# Reading an antibody interface with a LuxR-related regulator

The target is the LuxR C-terminal-related transcriptional regulator from Armatimonas sp.

Target sequence (residues carry no prefix): MSEVTKFELMPCLKALLDCCIEKGTTDTHVLAESLSLSEETVDTYWKRIKATLGIQKRHEAVRLVREGRILSKYSAKPGGGVKAKAFRATKVSHFLGLAA

Starting antibody Fv (heavy chain H: and light chain L:, each numbered sequentially): VH: EVQLQQSGAELVKPGASVKLSCTASGFTSNDDETHWVKQRPEQGLEWIGRILTNLGETKYDPKFQGKATITADTSSNAAYLQLSSLTSEDTAVYFCARPGRYYYYWGQGTLVTVSS VL: DIVLTQSPASLAVSLGQRATISCRASESPDDEDPIYLHWYQQKPGQPPKLLIYRVSNLESGIPTRFSGSGSRTDFTLTINPVEADDVATYYCQQSLDGVMAFGGGTKLEIK

Predicted complex (target, then binder):
Amino acid sequence: MSEVTKFELMPCLKALLDCCIEKGTTDTHVLAESLSLSEETVDTYWKRIKATLGIQKRHEAVRLVREGRILSKYSAKPGGGVKAKAFRATKVSHFLGLAA
Amino acid sequence: EVQLQQSGAELVKPGASVKLSCTASGFTSNDDETHWVKQRPEQGLEWIGRILTNLGETKYDPKFQGKATITADTSSNAAYLQLSSLTSEDTAVYFCARPGRYYYYWGQGTLVTVSS
Amino acid sequence: DIVLTQSPASLAVSLGQRATISCRASESPDDEDPIYLHWYQQKPGQPPKLLIYRVSNLESGIPTRFSGSGSRTDFTLTINPVEADDVATYYCQQSLDGVMAFGGGTKLEIK
Repeated sequence: MSEVTKFELMPCLKALLDCCIEKGTTDTHVLAESLSLSEETVDTYWKRIKATLGIQKRHEAVRLVREGRILSKYSAKPGGGVKAKAFRATKVSHFLGLAA
Repeated sequence: EVQLQQSGAELVKPGASVKLSCTASGFTSNDDETHWVKQRPEQGLEWIGRILTNLGETKYDPKFQGKATITADTSSNAAYLQLSSLTSEDTAVYFCARPGRYYYYWGQGTLVTVSS
Repeated sequence: DIVLTQSPASLAVSLGQRATISCRASESPDDEDPIYLHWYQQKPGQPPKLLIYRVSNLESGIPTRFSGSGSRTDFTLTINPVEADDVATYYCQQSLDGVMAFGGGTKLEIK
């Protein structure tokens, strides 16, 4: 039935990956500037993404986002003011021509 | 102007607990990360641990497991260090530090004196 | 975890001379990863004050007589010329994955 593994990432990690798609890069400096984060924090986020997804390269995570396989957690704690949303697989294959 | 304001000095008895605070202002970054560092009189800097609220993660140096508890309140831009079962070895200045774009900003330090 | 070994533990230097402080890391990041190694000055009763960030970048307001260099696992803080105001303890600090490591410190004195 389910052919495709879905992953859940903390909102800050998902935001990093979405920024990669928007900016067309995985470069630490560009991402840090765009998200108003320190470069150390961006590199820490990448290590967490790689560990959670079981991957070795940044572009593999971006590919998973394009395939609709990355879902965002809505709250790091119960009642944290962010409502949980139902996770759903979506068809995003119509976003063609993107790098990697 | 970026500032980290720490709570005032503490004089406490052995066996008690203490909770120190660190309040951030003027930070424009979305990092929500606070480190705590211990410095005993005339000694070096020891990392206690840190909290990464955006990841829901807290990590401690093994020496401070069970001694220190780090928490944060994002709505007030504050982080806290609780020290339990105090002994004379806990007499020190405790600093908080928080990342800016390229390096950390530091609080002014809080002196904790454990007196029998 | 990264361990930083700082040397010497204390250093006495004449005014106007060169002071050199070494920091050695127990491991190095991959060649393509940034090195978040910083140098701090600390005077009694004060928090650490940043001098140099990311190996060799001079912080705003710090005199150019302070400089940092190094690569991989070997790093150096140089003070040239040493002035009376430089009497302090100096620390290297490196961060990886949100963990801070500190060198043991170097007390600088004027002889």

Every structure, gain, loss and neutral result described here is computed rather than measured.

## Around R48 and the hydrophobic patch

The starting Fv is the first template, the design on which mutants are built. The first mutant combines H:E57D and L:P34M. H:E57 forms a salt bridge with the target's R48, while L:P34 only grazes D43. The pair is predicted to be harmful. No reliable binding mode emerges, but the shorter aspartate may struggle to reach R48.

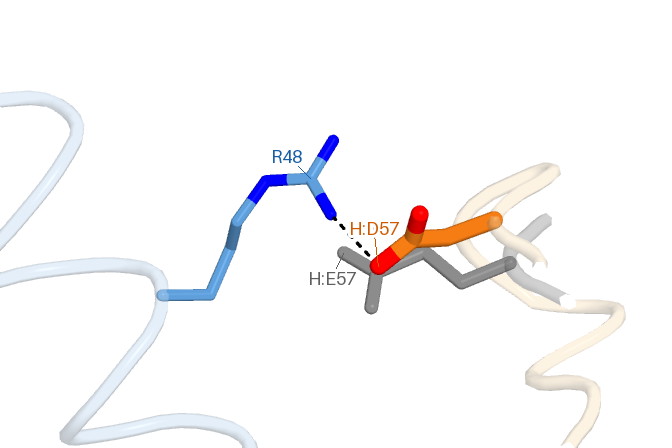
H:E57D beside R48, with the old side chain gray, the new one orange and the target blue. In every panel, a dashed line is a polar contact in that particular model; the text goes by what most predictions agree on, which may be fewer bonds.

Next come H:L55T and L:L96V. H:L55 nestles against M10, C12, L13 and Y45, and L:L96 brushes K47. Predicted affinity falls sharply, and the binder cannot be placed with confidence. Threonine is probably too small and polar for this hydrophobic patch, although the valine may contribute.

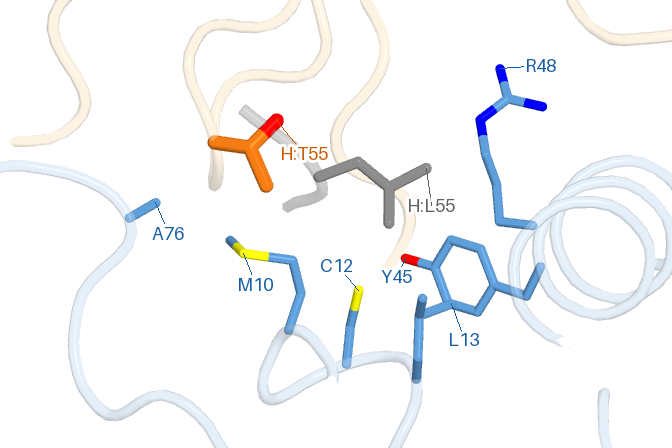
H:L55T overlaid on the template's pose, near M10, C12, L13 and Y45.

H:L55I revisits that patch alongside H:D31Q. H:D31 lies against L37, S38 and T41, hydrogen bonding to the latter two. The calculation strongly disfavors this mutant and leaves its pose uncertain. Isoleucine's branching may fit the patch poorly, or neutral glutamine may accept hydrogen bonds less well than a carboxylate.

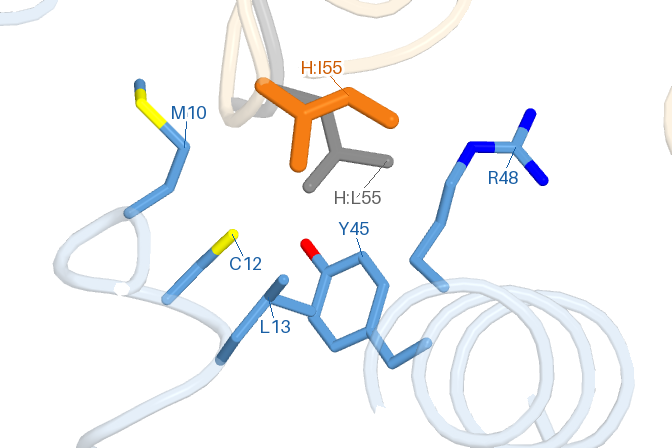
H:L55I overlaid on the template's pose, near M10, C12, L13 and Y45.

H:E57Y alone replaces the glutamate paired with R48. The result is a large predicted loss, with no dependable structure. A bulky, neutral ring presumably cannot substitute for the salt bridge.

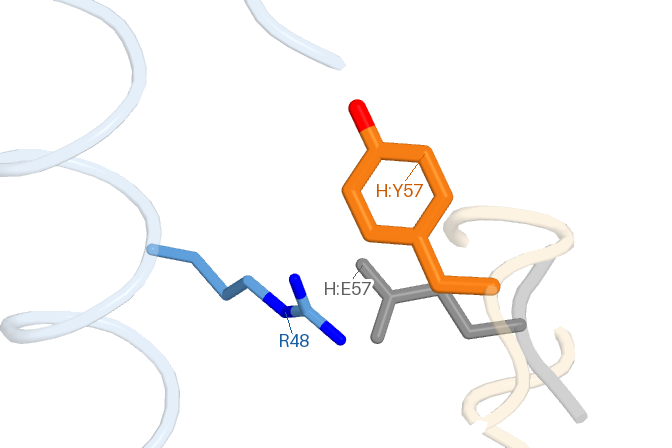
H:E57Y beside the target's R48.

## The CDR1 loops and neighboring CDR-H2

L:D30S changes a CDR-L1 residue that has no lasting contact with the target. It is predicted to be helpful, and this mutant becomes the template. The serine makes no stable contact either, but nearby L:D33 gains a salt bridge to K47. Removing a charge from this acidic loop may let it settle differently.

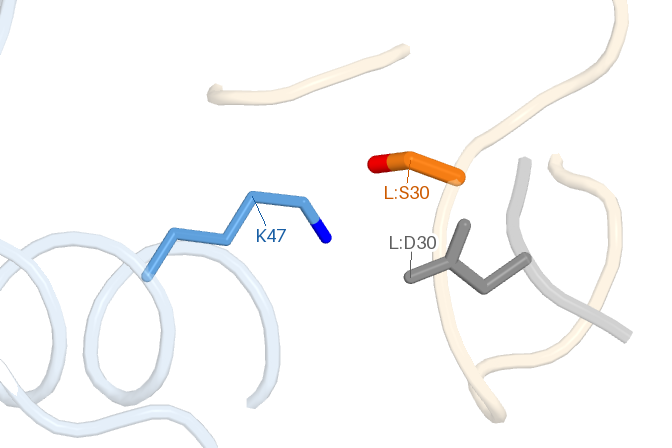
L:D30S with K47, the earlier binder overlaid on the mutant's pose.

H:S29N and H:E57R alter a serine that skims S36 and the glutamate that rests against R48 and pairs with its charge. They are predicted to destabilize the complex greatly. The pose is unresolved, but repulsion between the new arginine and R48 is a likely cause.

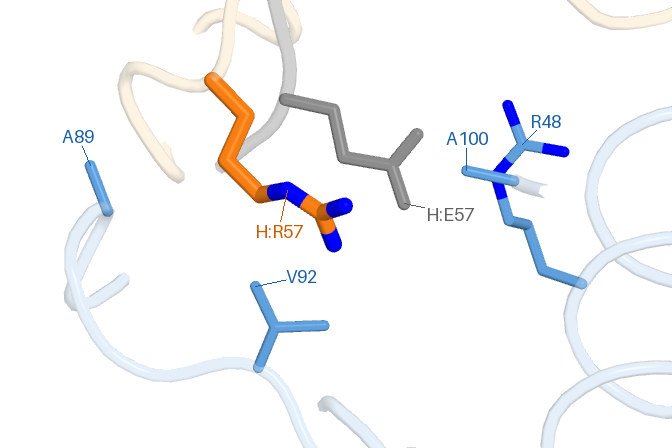
H:E57R overlaid on the template's pose, with R48 among the target residues shown.

H:D31E and H:E33Q both lie in CDR-H1, where H:D31 hydrogen bonds to S38 and T41, and H:E33 to T41. Predicted affinity rises, and both mutations join the template. Those hydrogen bonds persist as the binder shifts, H:N30 meets F87, H:D32 hydrogen bonds to Y45, and H:P99 settles against S38. Glutamine may help by keeping its bond while easing the loop's crowding of negative charge.

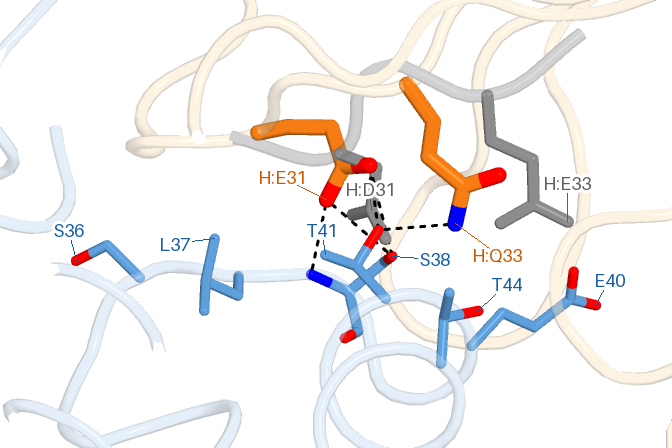
H:D31E and H:E33Q near L37, S38, T41 and T44.

The next mutant carries H:N54R and L:E32T. H:N54 touches C12 and F87 and hydrogen bonds to Y45. L:E32 forms a salt bridge with K50, leans on K57 and R58, and hydrogen bonds to the R58 backbone. The calculation disfavors the pair. Arginine retains the packing but loses the Y45 bond, while threonine disengages. The H:N30 contact with F87 and a salt bridge from L:D33 to R58 also disappear, so either mutation could be responsible.

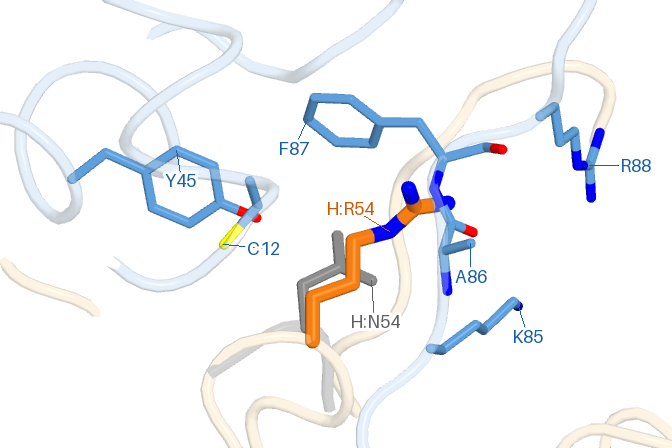
H:N54R near C12, Y45 and F87.

## From K47 to the loop around S38

H:L52D and L:L96D each exchange leucine for aspartate. H:L52 lightly touches T44 and V82, while L:L96 has no consistent partner in this template. The predicted gain is large, and both are carried forward. L:D96 forms a salt bridge with K47, whereas H:D52 finds no stable contact. The pose adjusts: H:E31 presses against L37 and T41, H:L55 trades M10 for R48, and the recently gained H:D32 bond and H:P99 packing fade. The new charge pair is the simplest explanation, though neither mutation is tested alone.

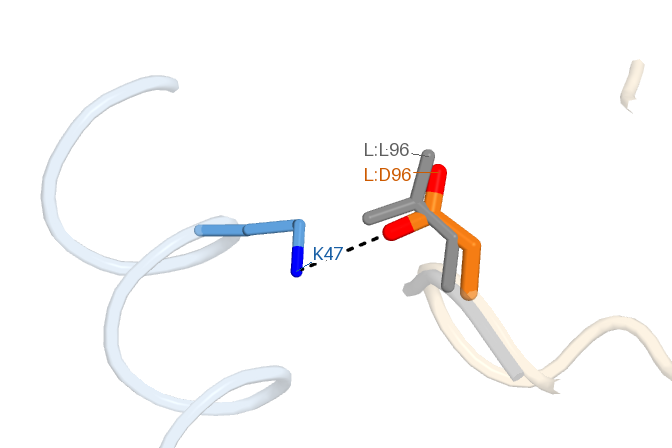
L:L96D beside the target's K47.

H:E31D shortens the side chain contacting L37, S38 and T41, while H:T58I changes one with no regular target contact. Together they are predicted to be harmless, and the template stays. Aspartate reproduces glutamate's contacts and isoleucine adds none, which probably explains the tie.

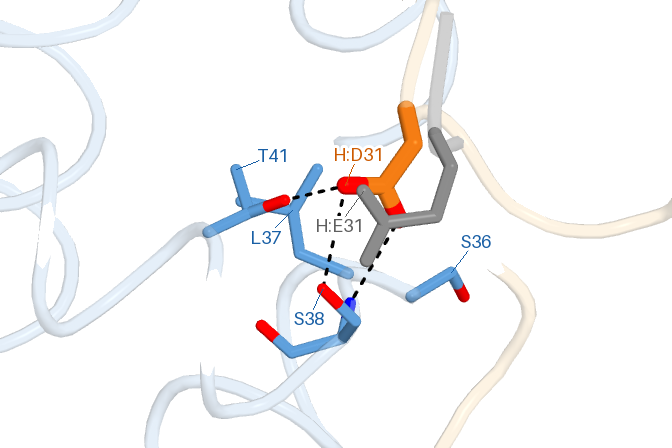
H:E31D near S36, L37, S38 and T41.

H:N30G is paired with H:R101S. H:N30 hydrogen bonds to the backbones of L35 and S36 and rests on F87. H:R101 loosely borders H29, A32, E33 and L37 through E39. Predicted affinity falls. Glycine preserves the backbone bond to S36 but loses L35 and F87, and serine skims only L37 through E39. The missing asparagine side chain may be the main cost.

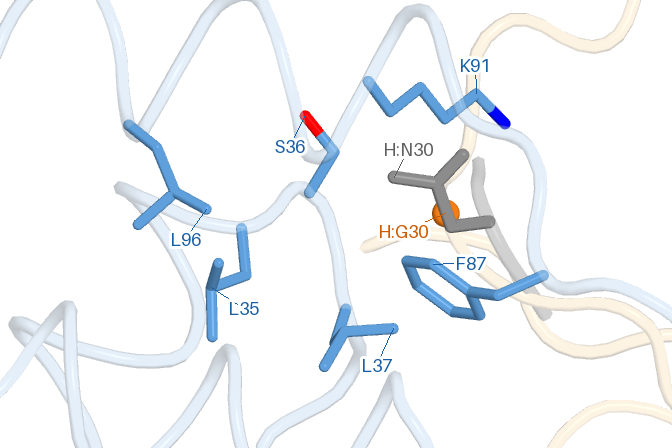
H:N30G near L35, S36 and F87.

## Charged partners and the S38–T41 site

H:K59E reverses a positive charge close to R48, and H:P99S replaces a CDR-H3 proline that grazes S38. This mutant is strongly disfavored by the calculation. The glutamate scarcely reaches R48 and forms no salt bridge, and the serine loses touch with the target. Packing of H:Y104 against E40 and L:D33 against D43 also goes. The local contacts do not explain so large an effect; perhaps proline holds CDR-H3 in shape.

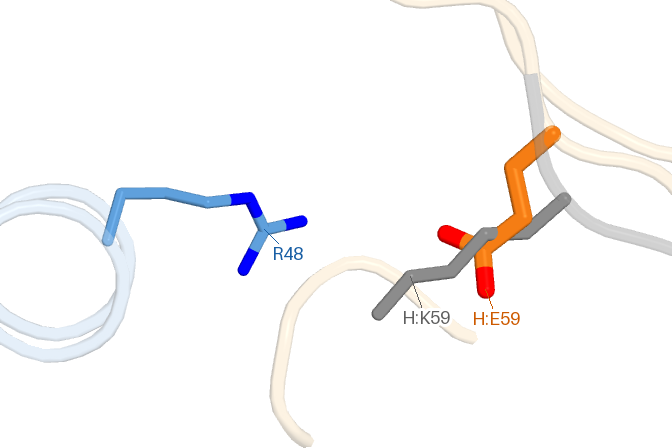
H:K59E beside the target's R48.

H:E31P and L:D96E change the hydrogen-bond partner of S38 and T41 and a salt-bridge partner of K47. They are predicted to be very harmful. L:E96 keeps the bridge, but H:P31 loses the glutamate's contacts and H:Q33 releases T41. New hydrogen bonds from H:D52 and H:R101 apparently do not compensate. Proline, whose side chain cannot hydrogen bond, is the likelier cause.

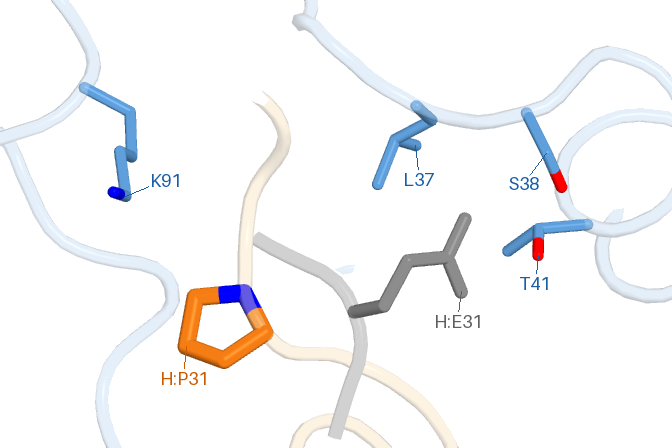
H:E31P near L37, S38 and T41.

H:E31D now appears alone, again shortening the residue against L37, S38 and T41. Predicted affinity is essentially unchanged, and the template keeps glutamate. Aspartate misses the S38 side chain but still bonds to its backbone and to T41. Either acid seems to serve, suggesting that H:E33Q mattered more in the earlier pair, though the template has since changed.

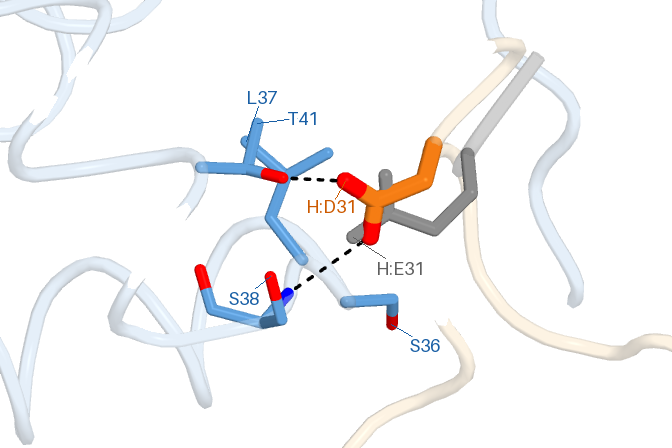
H:E31D on its own, with S36, L37, S38 and T41.

H:E57L and L:R54L put leucines in place of residues that form salt bridges with R48 and E39, respectively. The outcome is a predicted loss. H:L57 only brushes R48 and L:L54 makes no lasting contact. Losing the bridges probably outweighs any relief from H:R50 and H:K59 no longer lying close to the like-charged R48.

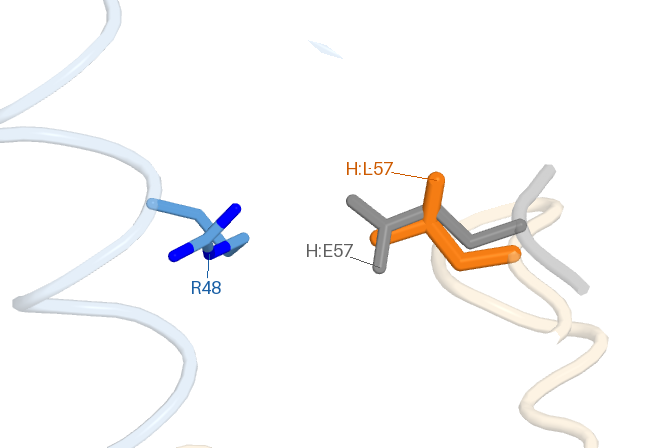
H:E57L beside the target's R48.

## The interface as a whole

The best design carries H:D31E, H:E33Q, H:L52D, L:D30S and L:L96D, a large predicted gain over the start.

Final sequence: VH: EVQLQQSGAELVKPGASVKLSCTASGFTSNEDQTHWVKQRPEQGLEWIGRIDTNLGETKYDPKFQGKATITADTSSNAAYLQLSSLTSEDTAVYFCARPGRYYYYWGQGTLVTVSS VL: DIVLTQSPASLAVSLGQRATISCRASESPSDEDPIYLHWYQQKPGQPPKLLIYRVSNLESGIPTRFSGSGSRTDFTLTINPVEADDVATYYCQQSDDGVMAFGGGTKLEIK

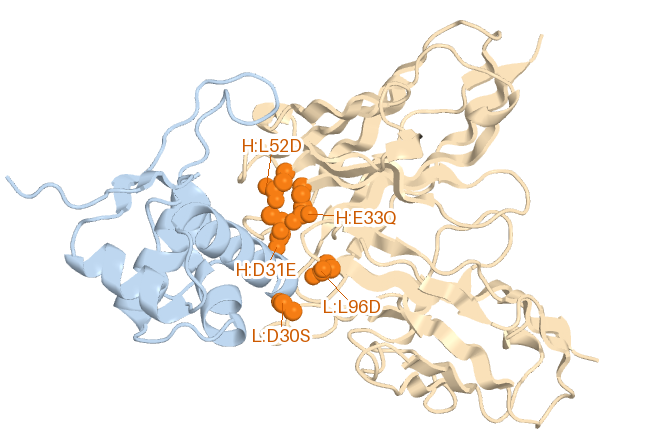
The final complex, with the target pale blue, the binder pale orange and the mutated side chains as orange spheres.

The predictions favor a binder that complements the target's charges: acids at H:57 and L:97 for R48, at L:96 and L:33 for K47, and at L:32 for K50, with arginine at L:54 for E39. Around S38 and T41, they favor either acid at H:31 and glutamine at H:33. Leucine at H:55 suits the patch of C12, L13 and Y45, while asparagines at H:30 and H:54 combine packing with hydrogen bonds. H:Y104, L:Y36 and L:S95 cover E39, E40 and D43 in the model, but are untested.

The clearest thing to avoid is replacing H:E57, since every mutant that does so is disfavored. Paired mutations also caution against β-branched residues at H:55, proline or glutamine at H:31, and changing H:K59 and H:P99 together. An added acid seems most promising where it can reach a basic partner.